Side-chain replacements in a nanobody against a TetR family regulator

The target was a TetR family transcriptional regulator from Clostridioides.

Target sequence: MIKMAKSFTEIEKDNIRKRLISECEINWSKYGYKKTNIDELCSKSGIAKGSFYTFFDSKEKLFFEVLNGIQNRLISSVDEILSNMPPKEGFAKSLKMLYRLYDKNPFLYSPNNPDFISLINKLPQDMFLQLESNNIQSFYDLIERHNLKLKIEKEKVFGVCNALLSSLLVKENIEYNYIEVFDFMVDNLVEHILE

Starting nanobody, numbered sequentially along the chain: QVQLVESGGGLVQAGGSLRLSCAASGFTSRILIMAWFRRAPGKEREFVAAILVYNNRTFYTDSVKGRFTISRDHAKNTVSLQMNSLRPEDTAVYYCAAYVYELDKTTSSEYWGQGTRVTVSA

In silico complex, binder last:
Amino acid sequence: MIKMAKSFTEIEKDNIRKRLISECEINWSKYGYKKTNIDELCSKSGIAKGSFYTFFDSKEKLFFEVLNGIQNRLISSVDEILSNMPPKEGFAKSLKMLYRLYDKNPFLYSPNNPDFISLINKLPQDMFLQLESNNIQSFYDLIERHNLKLKIEKEKVFGVCNALLSSLLVKENIEYNYIEVFDFMVDNLVEHILE
Amino acid sequence: QVQLVESGGGLVQAGGSLRLSCAASGFTSRILIMAWFRRAPGKEREFVAAILVYNNRTFYTDSVKGRFTISRDHAKNTVSLQMNSLRPEDTAVYYCAAYVYELDKTTSSEYWGQGTRVTVSA
Repeated sequence: MIKMAKSFTEIEKDNIRKRLISECEINWSKYGYKKTNIDELCSKSGIAKGSFYTFFDSKEKLFFEVLNGIQNRLISSVDEILSNMPPKEGFAKSLKMLYRLYDKNPFLYSPNNPDFISLINKLPQDMFLQLESNNIQSFYDLIERHNLKLKIEKEKVFGVCNALLSSLLVKENIEYNYIEVFDFMVDNLVEHILE
Repeated sequence: QVQLVESGGGLVQAGGSLRLSCAASGFTSRILIMAWFRRAPGKEREFVAAILVYNNRTFYTDSVKGRFTISRDHAKNTVSLQMNSLRPEDTAVYYCAAYVYELDKTTSSEYWGQGTRVTVSA
């Protein structure tokens, strides 16, 4: 069967899907997953109530696409940094940027938040596995794409970076300026992982 | 040329045990996650268990926790599912899946085996 060429109606559907994703991210950042209302997203996106399921099978599948979009934008930001700086400086700046972004925008990094856990529990597990694999995929691809020369295994680097970023979850327990503590750890880390 | 081959399925009495194996071959790219899914007659495919290759962290669907154990043998490039205390509800075709690194892509690739049948009689 020959796949039908994109029509004017198909272009409109693509634009509506993009608007739903954008409005969902905005709503999520302000109110969270549980308080994100499909009917309100439709209204803000210029489509009738009940039309949502023409575009997405579920609210959770929309959130899956939002998560993928966020990840892609973060990777693009890291790519730009790494392309414009020496490797050690770029890698350190990338981690510092992510830490500050998560600190300012908690919805982006809330592994222990009950609202986020509710979203993950309602996702089909194959989508959850895809999110996990994409996270790992993006990190390994950045290493290869920028020819980063690692002193240790990339799997260990991934684990250490994640451990450092997770310190944000306990920032109130850090007896000093937690941003300065993080920056110090990252500056020392890059000397031990990059040539 | 990438291939996942399941083995170890069969007929077993309720309360019995089976060990499924999945051999991965032809992978020149890095495997990120290995998983087991199952499809019971007339039902959609459902998640059973997964293992993250880089740190061996495991995940299980609630109905199999404590009864099933996923494990990986890197030297043999295999993943196994030890299934204990089997119930008639575990009757299904069991599929091995791999999420594989793809250079210069935003998403990993999914590969699936052809499945192995498990039948648990009352």

All structures and binding effects described here were computed, and none was measured in an experiment.

1. The first candidate made the replacements S108->T and E110->Q in the starting nanobody, which served as the template, and its predicted affinity was lower. In the binder's CDR3 loop, S108 had hydrogen-bonded to target Q130 and S133 and made a backbone hydrogen bond to N134. The bulkier threonine lay against target Q137 but kept only the bond to S133. Binder position 110 merely grazed target Q130 in either form, so the lost bonds were the likelier cause.

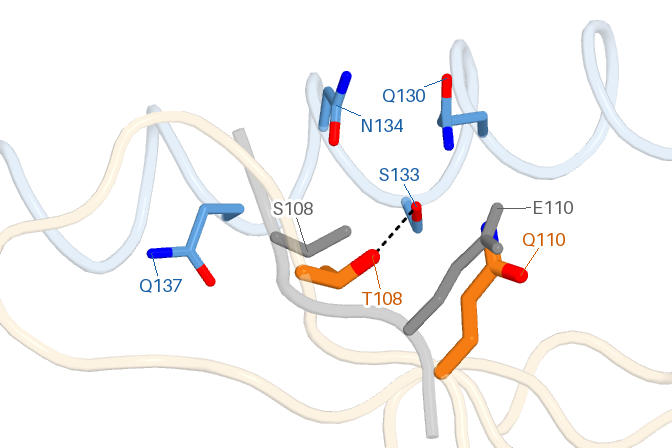
S108->T and E110->Q beside target Q130, S133, N134 and Q137, with old side chains in gray, new ones in orange and target residues in blue. In every panel, a dashed line is a polar contact in that particular model; only those that persist from model to model count as bonds in the text.

2. Combining Y101->R with S108->T and E110->Q was predicted to impair binding severely. Binder Y101, also in CDR3, had rested on target Q137, Y140 and D141. The candidate could not be placed reliably on the target, so the arginine's own effect could not be judged. The template stayed unchanged.

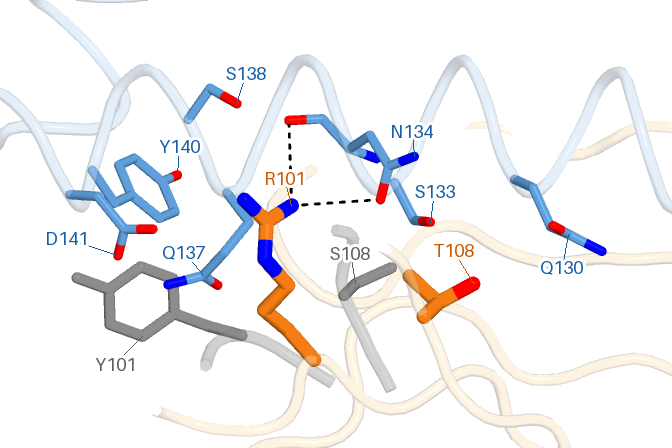
Y101->R and S108->T with target Q130, S133, N134, Q137, Y140 and D141.

3. With Y99->F, Y101->R and L103->K in CDR3, computed binding went up, and this candidate became the template. Binder F99 covered target L129, Q130 and S133 just as the tyrosine had. R101 stayed against target Q137 and Y140 and added salt bridges to D141 and E144, despite the like charge of target K154 nearby. Binder K103 turned a leucine's packing contact with target E144 into a salt bridge, and binder D104 gained one to target R145. Matching the acidic patch with positive side chains probably helped, although the three replacements were not separated here.

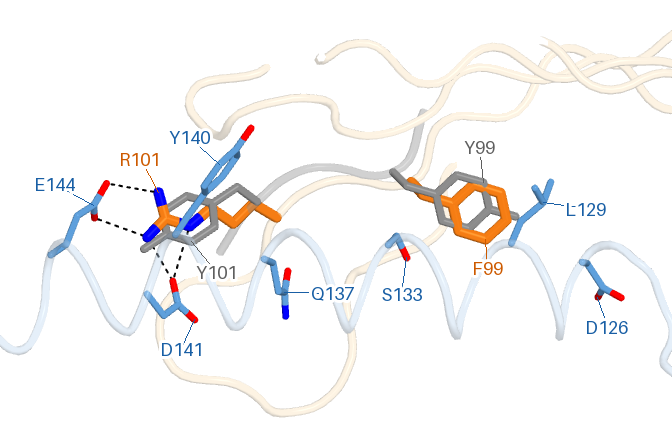
Y101->R and Y99->F with target L129, S133, Q137, Y140, D141 and E144.

4. The CDR3 replacements V100->S, E102->G and T107->S gave a much lower predicted affinity. In the template, V100 had lightly brushed target Q137, E102 had made a backbone hydrogen bond to that residue, and T107 had leaned on target Q130. No dependable arrangement of the new complex emerged. Removing two branched side chains and introducing glycine may have left the loop too flexible.

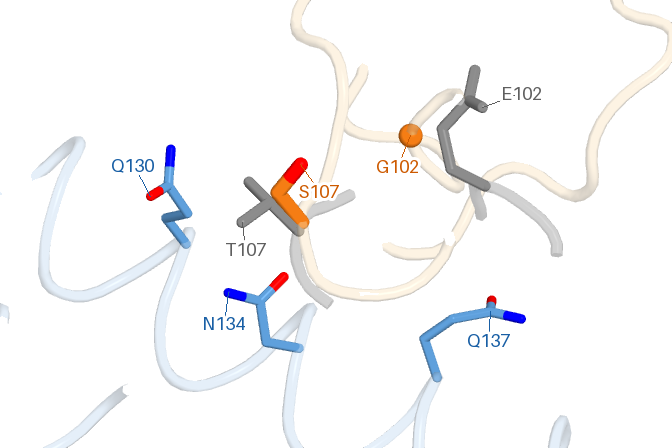
T107->S and E102->G near target Q130, N134 and Q137.

5. The single replacement R30->W, in CDR1, was predicted to improve binding and was carried forward. The arginine had touched target Y140 and formed a salt bridge to E155, but it also lay near the positive K154. Tryptophan gave up the bridge and spread over target Y140, E144 and K154, while binder R101 lost contact with Y140. Broader packing and relief of charge repulsion plausibly outweighed these losses.

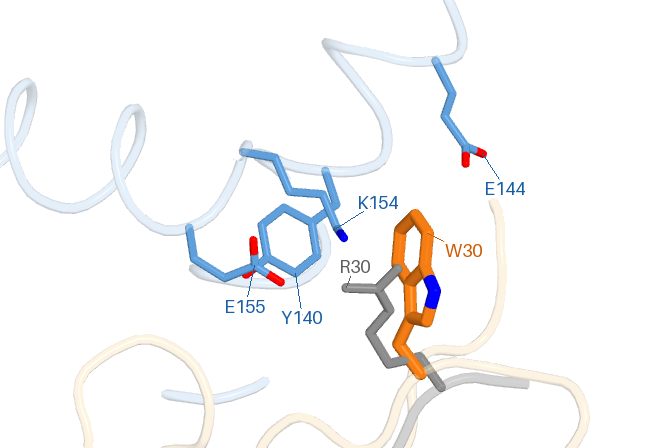
R30->W among target Y140, E144, K154 and E155.

6. When L32->I and I33->L in CDR1 were combined with D104->G in CDR3, computed binding went down sharply. Binder position 32 lost target S133 and Y140, keeping Q137 and gaining I136. Position 33, previously seated on target L129, E132 and S133, now only skimmed L129 and S133. Glycine preserved the backbone hydrogen bond to target D141 but could not bridge to R145. Leucine and isoleucine differ only in branching, so the altered contacts suggested a shape-sensitive fit, though the glycine may have shared the blame.

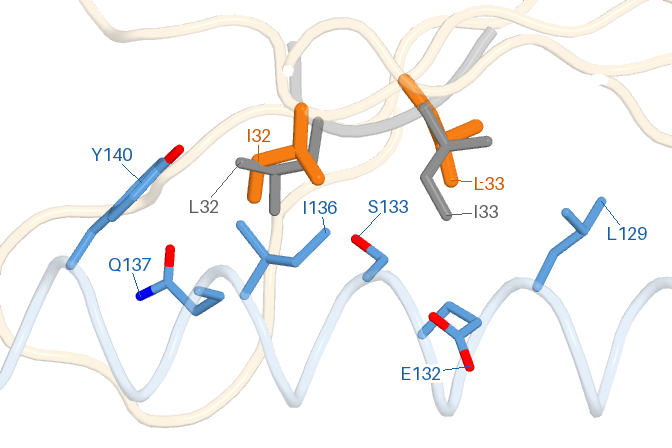
L32->I and I33->L against target L129, E132, S133, I136, Q137 and Y140.

7. A candidate bearing Y54->P and S108->A had a far lower predicted affinity than the template. In CDR2, binder Y54 had lain on target I136, E155 and F158, whereas the proline met I136, Q137 and Y140 as the nanobody shifted position. Alanine, lacking a hydroxyl, touched target Q130 and made none of the serine's hydrogen bonds. Binder W30 also left target Y140 and K154. The pair appeared to have removed two anchors at once.

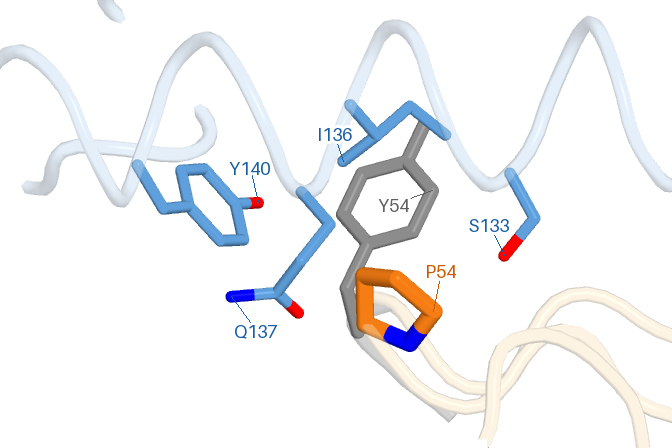
Y54->P, with the old binder laid onto the new pose, beside target S133, I136, Q137 and Y140.

8. For W30->D with T106->M, predicted affinity was higher, and both replacements entered the template. The aspartate kept contact with target Y140 and exchanged the tryptophan's other packing for a salt bridge to K154, although it lay near the negative E155. In CDR3, methionine reproduced the threonine's contact with target N72 and its backbone hydrogen bond to N134. Binder R101 also regained target Y140. The new charge pair offered a plausible explanation, but neither replacement was tested alone.

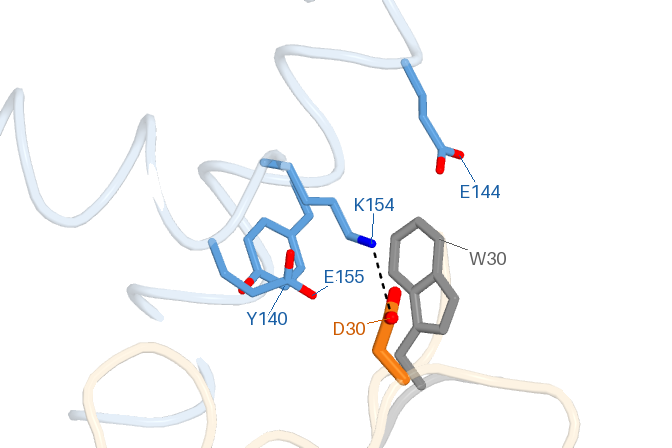
W30->D among target Y140, E144, K154 and E155.

9. Y54->P, now paired with T107->V, was predicted to impair binding. Proline still reached target I136, E155 and F158 but lost G159, while valine sat against target Q130 as threonine had. The small proline ring probably filled the tyrosine's place poorly, and it may also have constrained the CDR2 backbone. An effect of the valine could not be excluded.

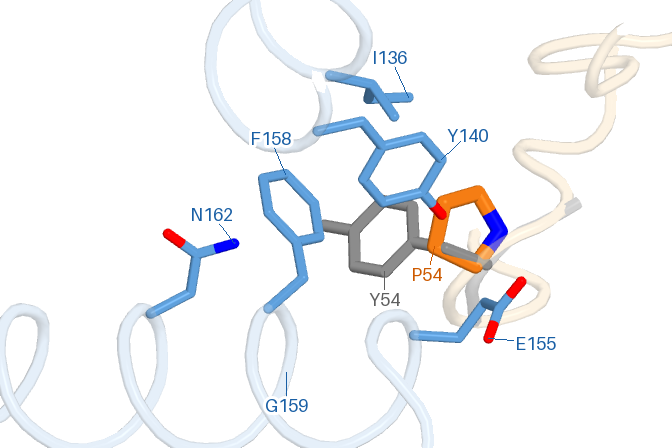
Y54->P with target I136, E155, F158 and G159.

10. The replacements D30->R, R101->Y and M106->T restored three starting residues, and computed binding went down steeply. Binder R30 again paired with target E155 at the price of approaching K154. Y101 packed in the arginine's place and hydrogen-bonded to target D141, but the salt bridges to D141 and E144 were gone. Binder T106 lost target N72 and made only glancing contacts. The bridges from binder K103 to target E144 and from binder D104 to target R145 vanished too, suggesting that the charge pairs supported one another.

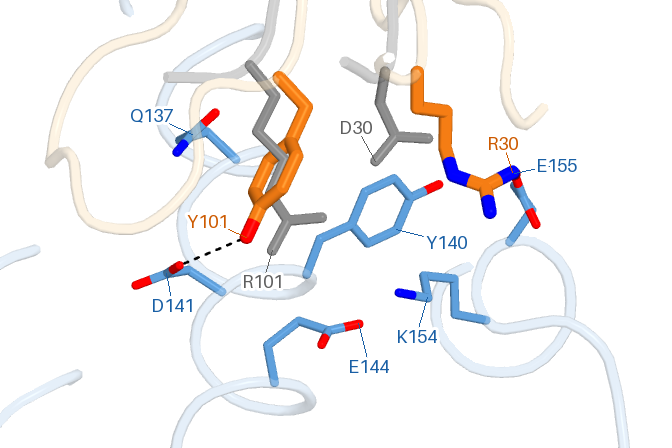
R101->Y and D30->R with target Q137, Y140, D141, E144, K154 and E155.

11. After D104->N and M106->T, predicted affinity was essentially unchanged, and the template was retained. Asparagine kept the backbone hydrogen bond to target D141 and replaced the salt bridge to R145 with a hydrogen bond. It also removed a negative charge beside D141, which may have compensated. Threonine made the same contacts with target N72 and N134 as methionine, so neither binder position seemed to require its template residue.

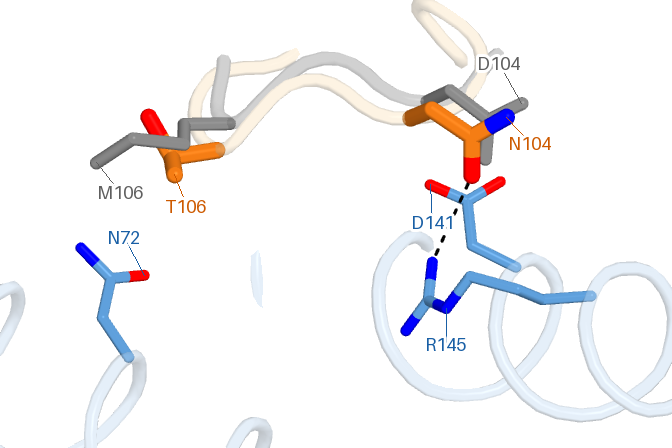
M106->T and D104->N near target N72, D141 and R145.

12. On its own, R101->Y was predicted to impair binding greatly. Tyrosine still lay against target Q137, Y140 and D141, but it offered only a hydrogen bond to D141 in place of salt bridges to D141 and E144. The nanobody moved, drawing its L32 away from target S133 and Q137 and its I33 away from target E132. This candidate isolated the value of arginine over tyrosine and implied that its charge pairing helped hold the wider interface in register.

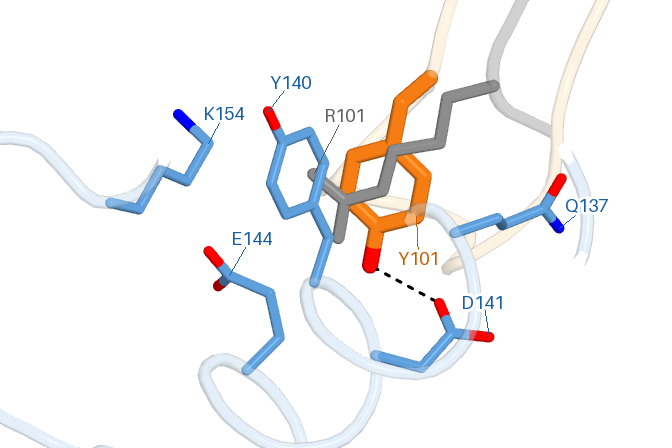
R101->Y with target Q137, Y140, D141, E144 and K154.

13. With Y54->R and D104->R, computed binding went down by a wide margin. Binder R54 kept target I136, E155 and F158 but lost G159, and it brought a charge onto a partly hydrophobic surface. Binder R104 hardly reached target D141, losing both the backbone hydrogen bond there and the salt bridge to R145. Positive charge thus seemed useful only at particular positions, even with acidic target residues nearby.

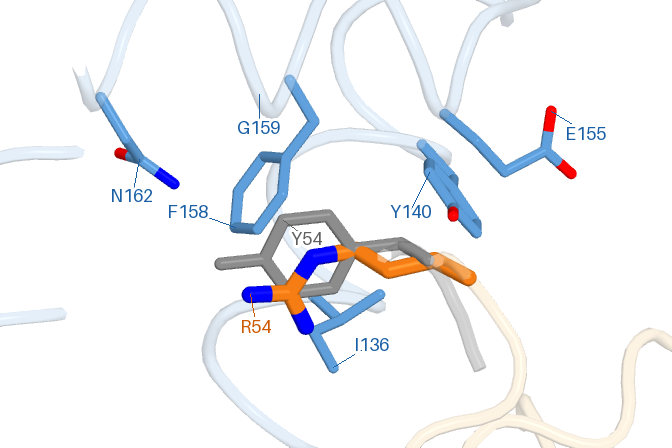
Y54->R with target I136, E155, F158 and G159.

14. Introducing L32->F and S108->D made predicted affinity much lower. Binder L32 had fitted among target S133, I136, Q137 and Y140, and S108 had hydrogen-bonded to target Q130, S133 and N134. The modelled complex was too uncertain to reveal new contacts. A large ring may have crowded the first site, or a carboxylate may have suited the second poorly.

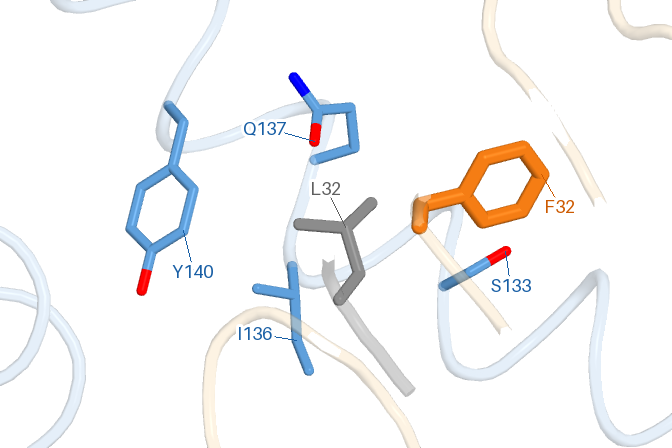
L32->F among target S133, I136, Q137 and Y140.

15. Together, R101->F, M106->T and S108->P were predicted to impair binding. Phenylalanine covered target Q137, Y140, D141 and E144 but could form no salt bridges. Proline pressed against target S133 and Q137 without the serine's hydrogen bonds, and threonine lost target N72 and the backbone bond to N134. Nonpolar packing apparently did not repay the polar interactions it displaced.

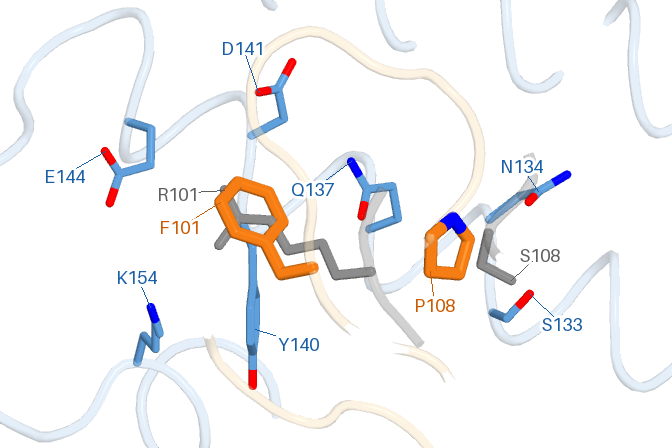
R101->F and S108->P with target S133, N134, Q137, Y140, D141 and E144.

16. For the candidate carrying D30->M and R101->Y, computed binding went down sharply. Both replacements put neutral side chains where the template had salt bridges, from D30 to target K154 and from R101 to target D141 and E144. No trustworthy structure was obtained, but the result agreed with the harm predicted for R101->Y alone.

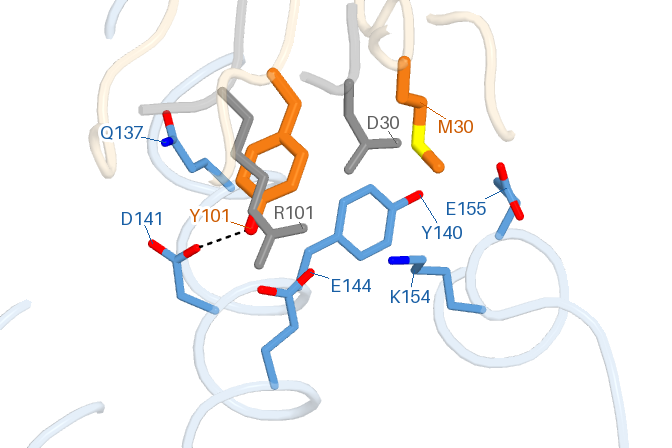
R101->Y and D30->M with target Y140, D141, E144, K154 and E155.

17. Pairing D30->F with R101->K gave a far lower predicted affinity. Lysine reproduced the arginine's packing and its salt bridges to target D141 and E144, whereas phenylalanine lost target Y140 and K154 and found no stable partner. Binder K103 also lost its bridge to target E144, and binder D104 its backbone bond to target D141. Keeping a positive charge at position 101 was therefore insufficient in this pair, although either replacement might have been responsible.

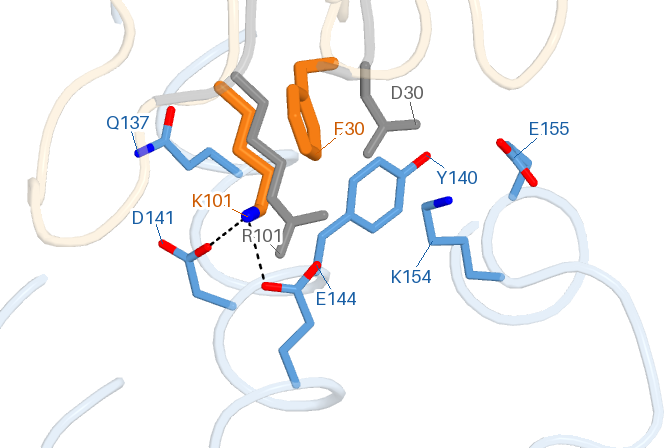
R101->K and D30->F with target Y140, D141, E144, K154 and E155.

18. When R101->F and S108->P were made with M106 left in place, computed binding went down. As in candidate 15, packing replaced the salt bridges to target D141 and E144 and the hydrogen bonds to Q130, S133 and N134, and keeping the methionine did not rescue the pair. The contacts did not explain why both candidates suffered less than the one with R101->Y alone.

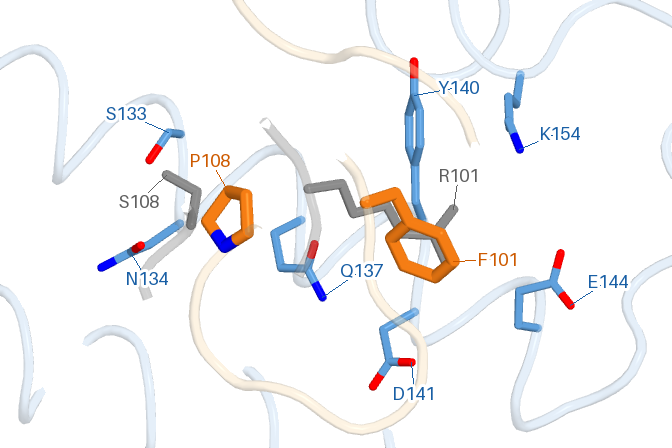
R101->F and S108->P beside target S133, N134, Q137, Y140, D141 and E144.

The best design was candidate 8, which differed from the starting nanobody by R30->D, Y99->F, Y101->R, L103->K and T106->M. Its predicted affinity was much higher than that of the start, and its interface was modelled with confidence.

Final sequence: QVQLVESGGGLVQAGGSLRLSCAASGFTSDILIMAWFRRAPGKEREFVAAILVYNNRTFYTDSVKGRFTISRDHAKNTVSLQMNSLRPEDTAVYYCAAFVREKDKMTSSEYWGQGTRVTVSA

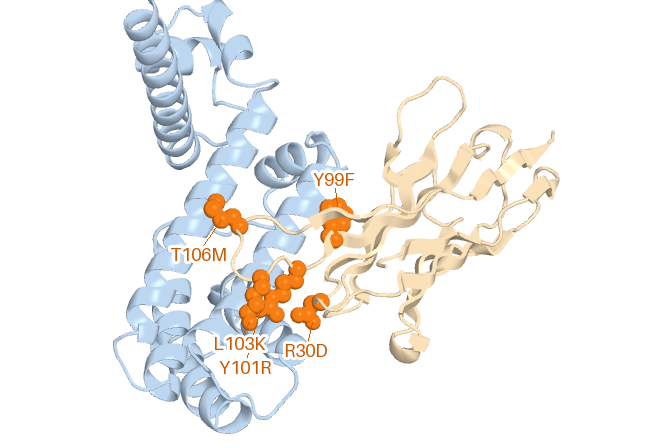
The whole final complex, with the target in pale blue, the binder in pale orange and the side chains that differ from the start as orange spheres.

On this largely helical target surface, the predictions favored a binder whose charges matched their local partners. The clearest case was arginine at binder position 101, facing target D141 and E144, accompanied by lysine at 103. At binder position 30, tryptophan was preferred to arginine, and the best design placed aspartate opposite target K154. Binder positions 104 and 106 appeared more tolerant, accepting asparagine and threonine together.

Around these charges, the favored designs kept leucine at 32 and isoleucine at 33 against the target stretch from L129 to Y140, tyrosine at 54 over target I136 and F158, and a small, hydrogen-bonding serine at 108. Binder F99 and the unvaried F37, F47, A50 and F59 covered the area around target F128 and L129. The predictions argued against a neutral aromatic residue at 101. On the less direct evidence of combined replacements, they also disfavored proline or arginine at 54, reshaped side chains at 32 and 33, loss of the serine at 108, arginine at 104, and glycine at 102 or 104.